Engineer: The target is acyl carrier protein from Enterobacterales: MDEVKDKVVGILVGNFGLNEEKVKENNDLESLGVDSIITIEIQLDLERAFNIKIPDGDILTNFTVLDISTYIKNKG

The starting nanobody, numbered sequentially along its chain, is: QVQLQESGGGLVQAGGSLRLSCAASAAISRIYALGWYRQAPGKERAAAAAAIDGYPPIAADSVKGRFTISRDNAKNTVYLQMNSLKPEDTAVYYCAARLSRRNLGLYWGQGTQVTVSS

Backbone model:
């Protein structure tokens, strides 16, 4: 059970309306319609949800949900 | 639906300043995000700055400290103050609006040309 990944999926789908199947299939953020400004929104939501700090630009548009999950786990 | 109209573009020497304006047909207090994108010749359109409800102002690294985005809700207008302009800032600048957080679709203005000479 990957609780970090599940929480990230919930944020991407629930908060941003991204397609759940494409997120779970590890499509990158750019292919889901996320640009560099939206990645900052995502970073701020992740900071709040996981109580961490994410410098602007650390999460890139070529990240997948697995890349984001790995990033968060390494912060923690 | 929202219509956006940019103004304020033009020719400016390097080191100079310009202020772009974007007038919206709907109350911008009801728009989730308003931003500025730019497209330089031969390049893809890229985000420059955004004002997002509930977030501090956002700016791309290439323009941080030089570009400032602001809203005037009474005038239904968003502004981009561009200082210390460089030739690489030459682009068509587009205003864009996102009506809700869960819909990533953007409404686009027609664009305004900014040209920075060396």
């Amino acid at each position: 059970m990957d609780e970090v990944k599940d929480k990230v999926v919930g944020i991407l789908v629930g908060n941003f309306g991204l397609n759940e199947e494409k997120v779970k299939e590890n499509n990158d953020l750019e292919s889901l319609g996320v640009d560099s400004i939206i990645t900052i929104e995502i970073q701020l939501d992740l900071e709040r949800a996981f109580n961490i700090k994410i410098p602007d630009g650390d999460i890139l548009t070529n990240f997948t949900v697995l890349d984001i999950s790995t990033y968060i786990k390494n912060k923690g | 639906q929202v219509q956006l109209q940019e103004s304020g573009g033009g020719l400016v020497q390097a080191g100079g300043s310009l202020r772009l304006s974007c007038a919206a047909s709907a109350a911008i207090s009801r728009i989730y995000a308003l931003g500025w994108y730019r497209q330089a010749p031969g390049k893809e359109r890229a985000a420059a700055a955004a004002a997002i409800d509930g977030y501090p102002p956002i700016a791309a690294d290439s323009v941080k400290g030089r570009f400032t985005i602001s809203r005037d809700n009474a005038k239904n207008t968003v502004y981009l103050q561009m200082n210390s302009l460089k030739p690489e800032d030459t682009a068509v600048y587009y205003c864009a609006a996102r009506l809700s957080r869960r819909n990533l679709g953007l409404y686009w203005g027609q664009g305004t040309q900014v040209t920075v000479s060396s």

Analyst: All structures and binding changes here come from computational prediction, not laboratory measurement.

Engineer: What happens with Pro56Thr and Arg102Tyr in the nanobody?

Analyst: The pair comes out behind in the prediction. Pro56 in CDR2 only grazes target Leu44, while Arg102 in CDR3 hydrogen-bonds to the backbone of target Val13 and Gly14 and lies against Phe16 and Gly17. Tyrosine may not reproduce that grip, but the variant has no reliable pose to inspect.

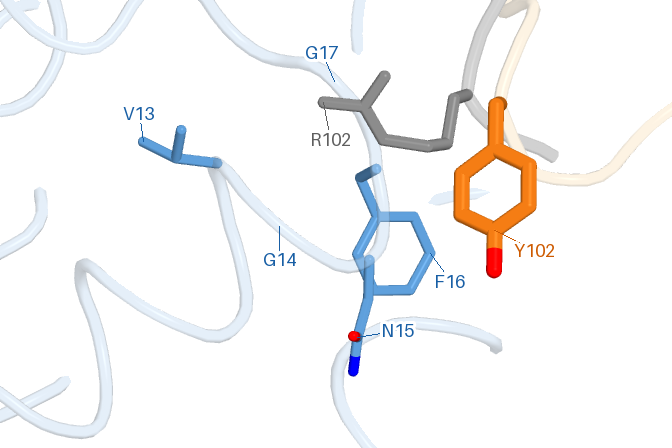
Arg102Tyr beside target Val13 through Gly17, with the old side chain gray, the new one orange and target residues blue. Each close-up shows one of several predicted models, with close polar atoms joined by dashes; only those that persist from model to model count as bonds in the text.

Engineer: And Tyr55Arg with Pro57Tyr, in CDR2?

Analyst: Predicted affinity falls, and the docking becomes uncertain. Tyr55 rests on target Glu41 and Leu44 and hydrogen-bonds to Asp45, and arginine may cover the leucine poorly. Pro57 has no lasting contact, though replacing it could reshape the loop.

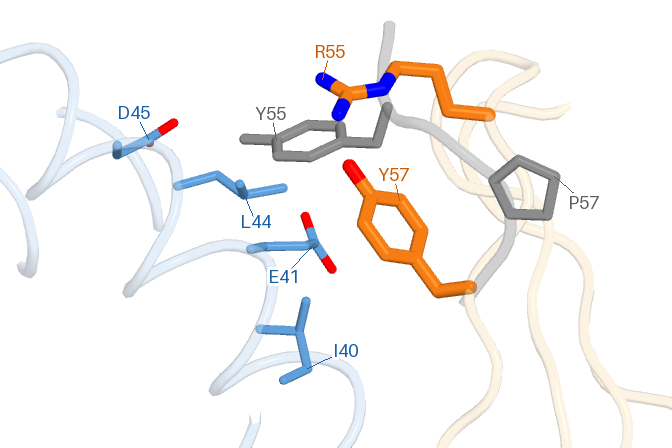
Tyr55Arg and Pro57Tyr, overlaid on the earlier pose, near target Ile40, Glu41, Leu44 and Asp45.

Engineer: What about Tyr32Thr and Ile52His?

Analyst: They are predicted to diminish binding. Both original residues meet target Glu41, Tyr32 in CDR1 through a hydrogen bond and Ile52 in CDR2 through packing. No clear pose emerges, but threonine is probably too short to keep that bond.

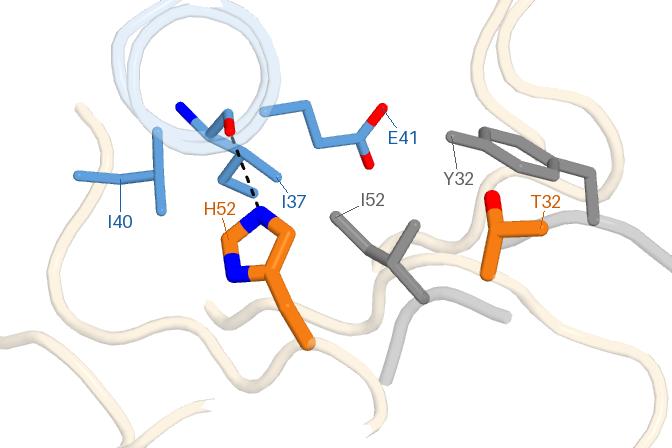
Tyr32Thr and Ile52His with target Ile37, Ile40 and Glu41.

Engineer: How do Arg30Ser and Tyr55Leu fare?

Analyst: They come out ahead in the prediction, giving a new template, the design that further substitutions build on. Neither residue at CDR1 position 30 touches the target steadily. Leu55 gives up tyrosine's contacts with target Glu41 and Asp45 but keeps Leu44, a natural hydrophobic partner. Meanwhile, binder Ile52 gains packing on target Ile37, and binder Arg101 a salt bridge to Glu41. The interface may settle better, though neither substitution can take sole credit.

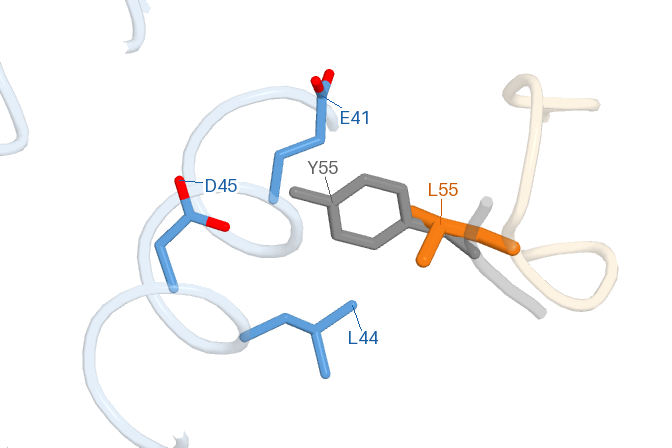
Tyr55Leu with target Glu41, Leu44 and Asp45.

Engineer: What follows from Tyr32Glu with Leu104Tyr?

Analyst: Predicted affinity falls sharply, with no dependable pose. Glutamate would put a negative charge by target Glu41, where Tyr32 bonds and packs. Leu104 in CDR3 nestles among target Leu18, Gly33, Val34 and Ile38, a nonpolar patch that may not accommodate tyrosine.

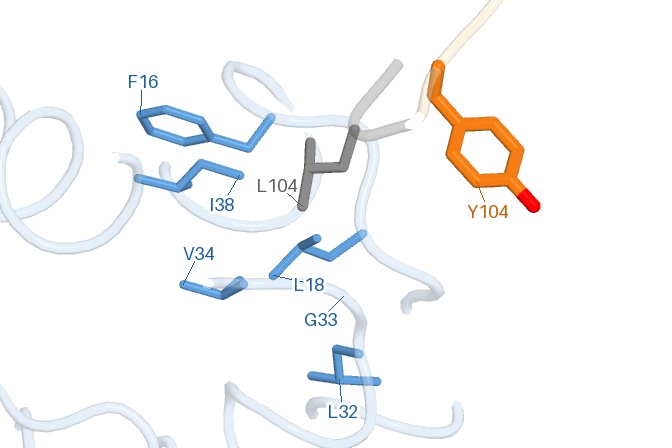
Leu104Tyr, overlaid on the earlier pose, among target Phe16, Leu18, Leu32, Gly33, Val34 and Ile38.

Engineer: Suppose the substitutions are Tyr32Lys and Ala50Val?

Analyst: They are expected to reduce affinity greatly. Lysine could pair with target Glu41 in principle, but it lacks tyrosine's ring, and valine alters the contact of CDR2's Ala50 with target Ile37. Without a trustworthy pose, the cause stays open.

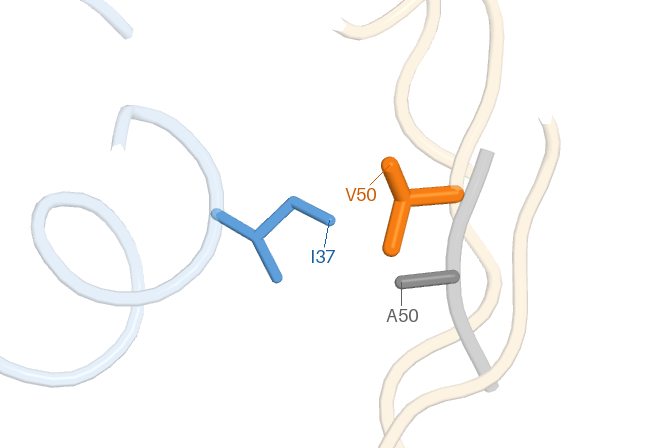
Ala50Val beside target Ile37.

Engineer: And Ala50Lys alone?

Analyst: It is predicted to destabilize the complex severely, leaving the docking unresolved. Alanine sits against target Ile37, so lysine probably brings a charge into a hydrophobic contact, despite the acidic residues nearby.

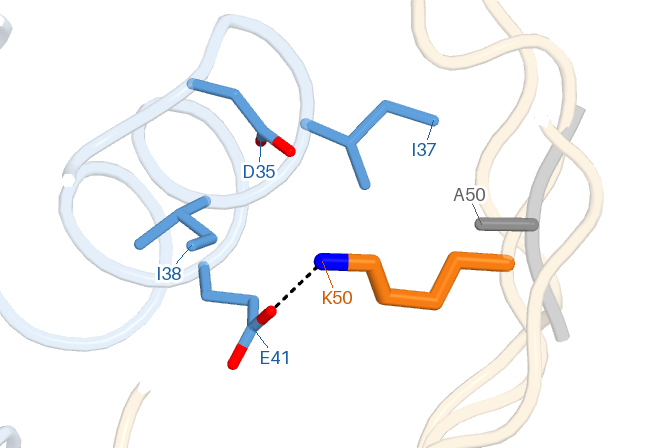
Ala50Lys with target Asp35, Ile37, Ile38 and Glu41.

Engineer: What do Ala33Phe and Leu55Arg do?

Analyst: They come out far behind in the prediction, with no settled pose. Binder Ala33 has no regular target contact, so a ring there might disturb the nanobody itself. Arginine again replaces a hydrophobic partner for target Leu44 with a charged one.

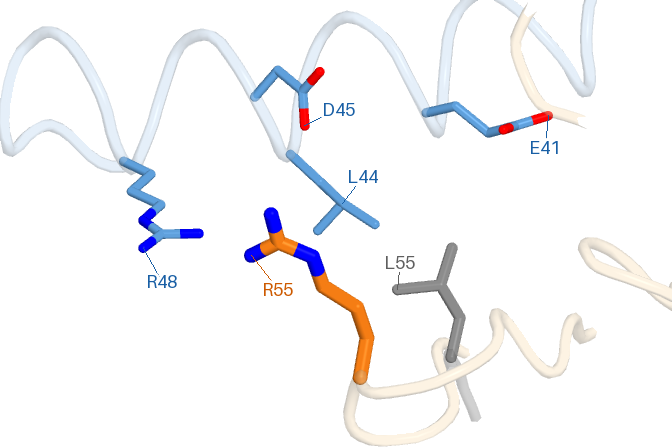
Leu55Arg with target Glu41, Leu44, Asp45 and Arg48.

Engineer: How about Leu55Phe with Arg102Lys?

Analyst: Predicted affinity falls. Phe55 still contacts target Leu44. Lys102 keeps the backbone hydrogen bond to target Gly14 but loses the one to Val13 and the packing on Phe16, suggesting that positive charge alone cannot replace arginine's broad tip.

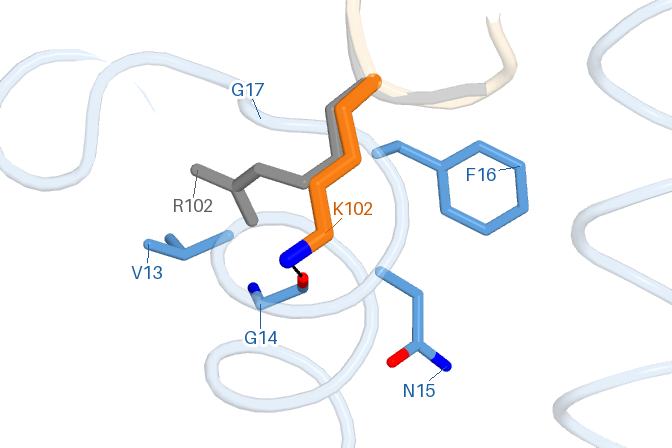
Arg102Lys along target Val13 through Gly17.

Engineer: And a round with Tyr32Gly and Leu106Glu?

Analyst: It is predicted to diminish binding markedly. Glycine removes the side chain that holds target Glu41. Leu106 in CDR3 only brushes target Asp35, which could repel a glutamate. Both explanations are tentative, as the variant finds no convincing pose.

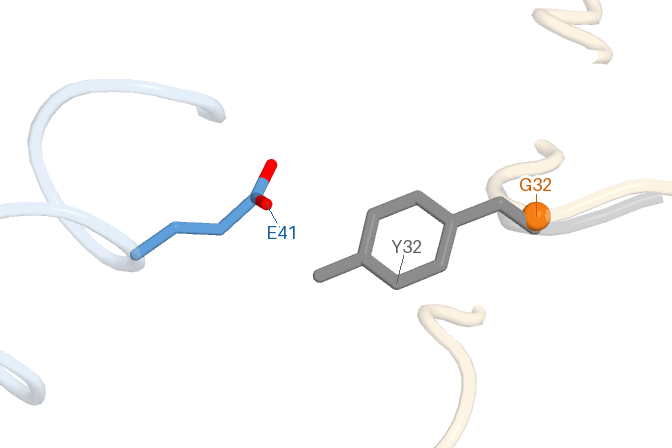
Tyr32Gly, overlaid on the earlier pose, beside target Glu41.

Engineer: What about Ala50Trp and Arg102His?

Analyst: These come out behind in the prediction. Trp50 still lies against target Ile37, so bulk is not strictly excluded there. His102 touches only target Gly17, and losing arginine's backbone bonds and Phe16 contact is a plausible cost.

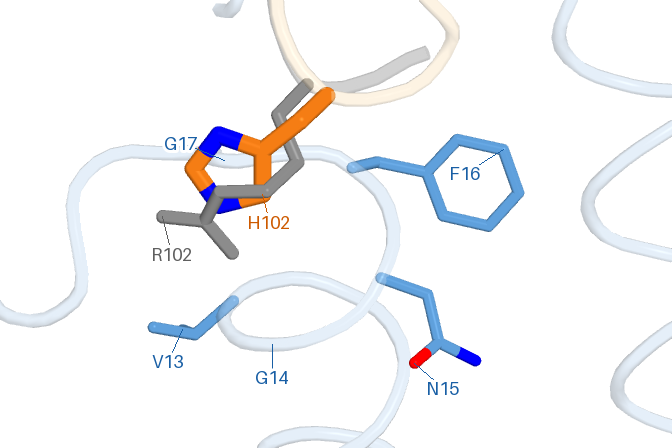
Arg102His along target Val13 through Gly17.

Engineer: What comes of Ile52Val with Leu104Ile?

Analyst: They are predicted to boost binding, and this becomes the template. Val52 keeps target Glu41 but lets go of Ile37, which binder Ile58 now contacts. Ile104 meets the same target residues as leucine: Leu18, Gly33, Val34 and Ile38. A subtly better fit is possible, but the contacts do not single out either substitution.

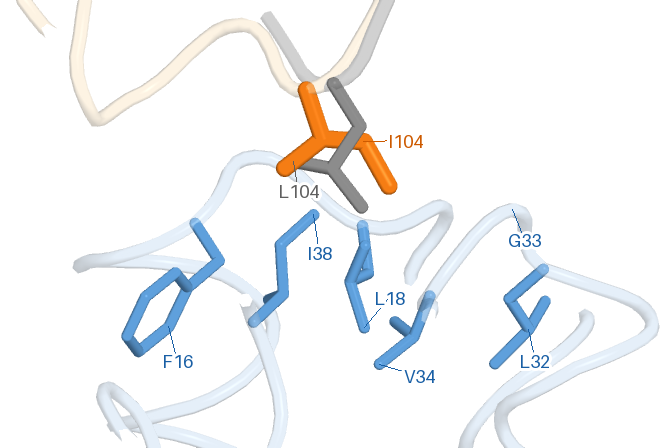
Leu104Ile among target Phe16, Leu18, Leu32, Gly33, Val34 and Ile38.

Engineer: And Arg102His together with Ile104Met?

Analyst: Predicted affinity drops steeply. In this template, Arg102 hydrogen-bonds to the target's Gly14 backbone. Histidine keeps that bond and adds bonding and packing at Asn15, while Met104 trades target Val34 for Phe16. These contacts do not explain so large a loss.

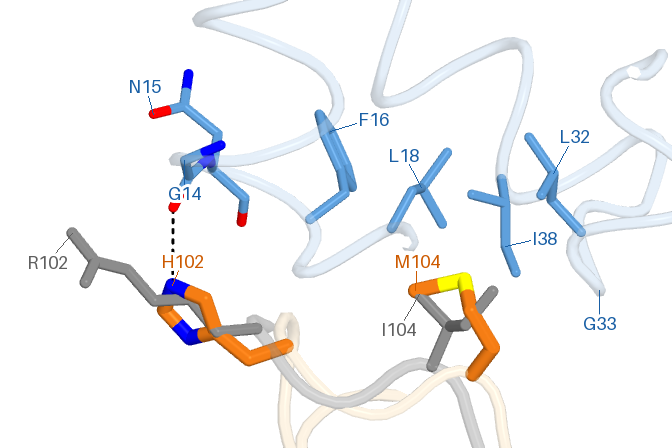
Arg102His and Ile104Met with target Gly14, Asn15, Phe16, Leu18, Leu32, Gly33 and Ile38.

Engineer: What does Arg102Leu do by itself?

Analyst: It is expected to reduce affinity substantially. Leucine leans on target Asn15 and Phe16, but its side chain cannot hydrogen-bond to Gly14. This isolates the value of arginine, whose reach and polar tip seem to suit the exposed backbone at this helix end.

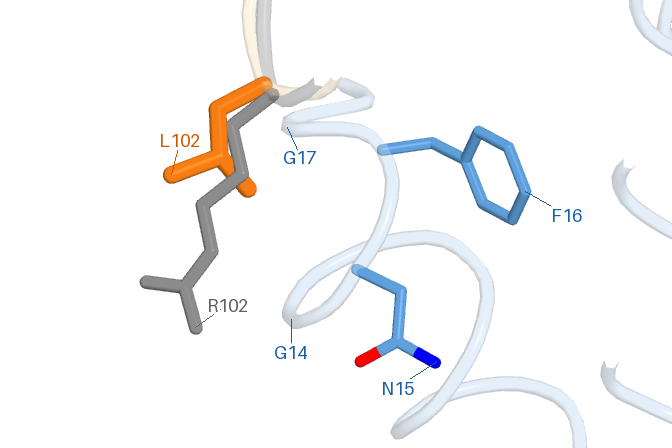
Arg102Leu with target Gly14, Asn15, Phe16 and Gly17.

Engineer: And Arg101Gln, also in CDR3?

Analyst: It is predicted to destabilize the complex. Glutamine preserves the packing on target Phe16, but the salt bridge to Asp45 becomes a neutral hydrogen bond. The positive charge appears to matter.

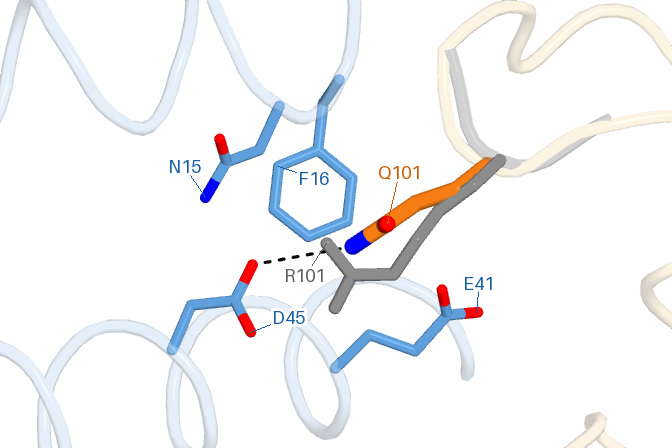
Arg101Gln with target Asn15, Phe16, Glu41 and Asp45.

Engineer: How does Leu55Phe do alongside Ile104Asn?

Analyst: The pair comes out far behind in the prediction, and its placement is unclear. Asparagine likely makes a poor partner for target Leu18, Val34 and Ile38, although the changed side chain facing target Leu44 may contribute.

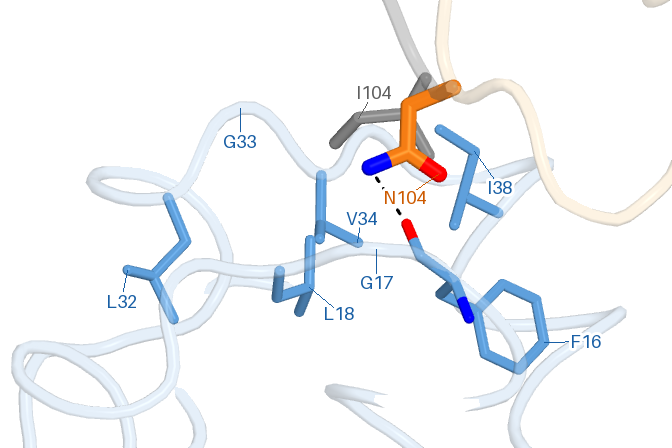
Ile104Asn among target Phe16, Gly17, Leu18, Leu32, Gly33, Val34 and Ile38.

Engineer: What about Arg101Lys?

Analyst: Predicted affinity rises, so lysine joins the template. Like arginine, it lies against target Phe16 and forms a salt bridge with Asp45. That fits the preference for charge suggested by glutamine, though the contacts do not show why lysine does better.

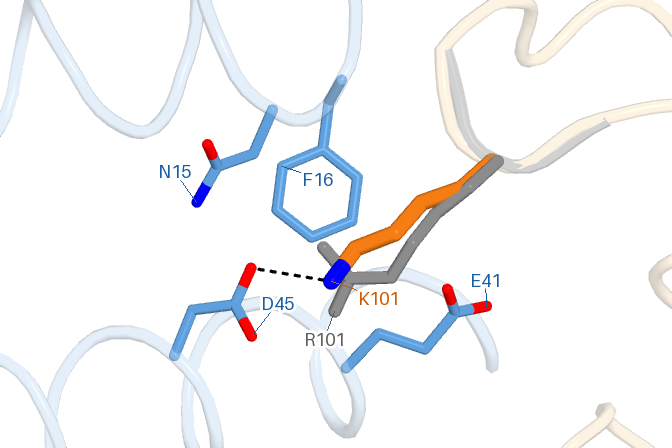
Arg101Lys with target Asn15, Phe16, Glu41 and Asp45.

Engineer: And Leu55Val with Arg98Leu?

Analyst: They are predicted to diminish binding heavily, and no credible pose remains. Arg98 in CDR3 rests on target Ile38 and forms a salt bridge with Glu41, which leucine cannot do. The shorter Val55 may also fall short of target Leu44.

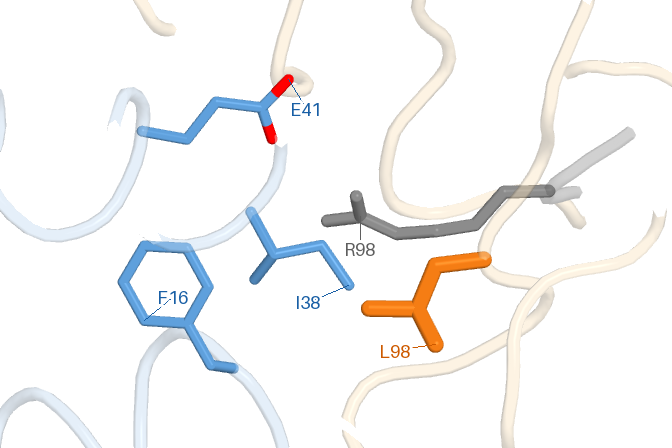
Arg98Leu with target Phe16, Ile38 and Glu41.

Engineer: Which design is best overall?

Analyst: The template carrying Arg30Ser, Ile52Val, Tyr55Leu, Arg101Lys and Leu104Ile. It comes out far ahead of the start in the prediction, with moderate confidence in its interface. Its sequence is: QVQLQESGGGLVQAGGSLRLSCAASAAISSIYALGWYRQAPGKERAAAAAAVDGLPPIAADSVKGRFTISRDNAKNTVYLQMNSLKPEDTAVYYCAARLSKRNIGLYWGQGTQVTVSS

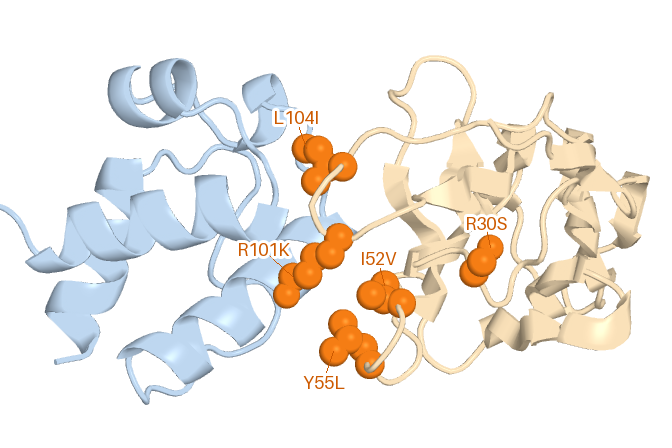
The whole final complex, with the target pale blue, the binder pale orange and side chains that differ from the start as orange spheres.

Engineer: So what does this target want from a binder?

Analyst: The predictions favor positive and hydrogen-bonding groups at its acidic helix: binder Arg98 and Tyr32 for target Glu41, and Lys101 for target Asp45. They also favor arginine at binder position 102, facing the Gly14 backbone. Framework Tyr37 hydrogen-bonds to target Asp35, though that position is untested.

The remaining contacts lean toward aliphatic side chains: binder Ile104 on target Leu18, Gly33, Val34 and Ile38, Leu55 on Leu44, Val52 against Glu41, and Ala47, Ala50 and Ile58 around target Ile37. The clearest things to avoid are lysine at binder position 50, loss of charge at 101 and leucine at 102. Paired substitutions also argue, less directly, against replacing Tyr32 or Arg98, putting arginine at 55, or putting polar or aromatic side chains at 104.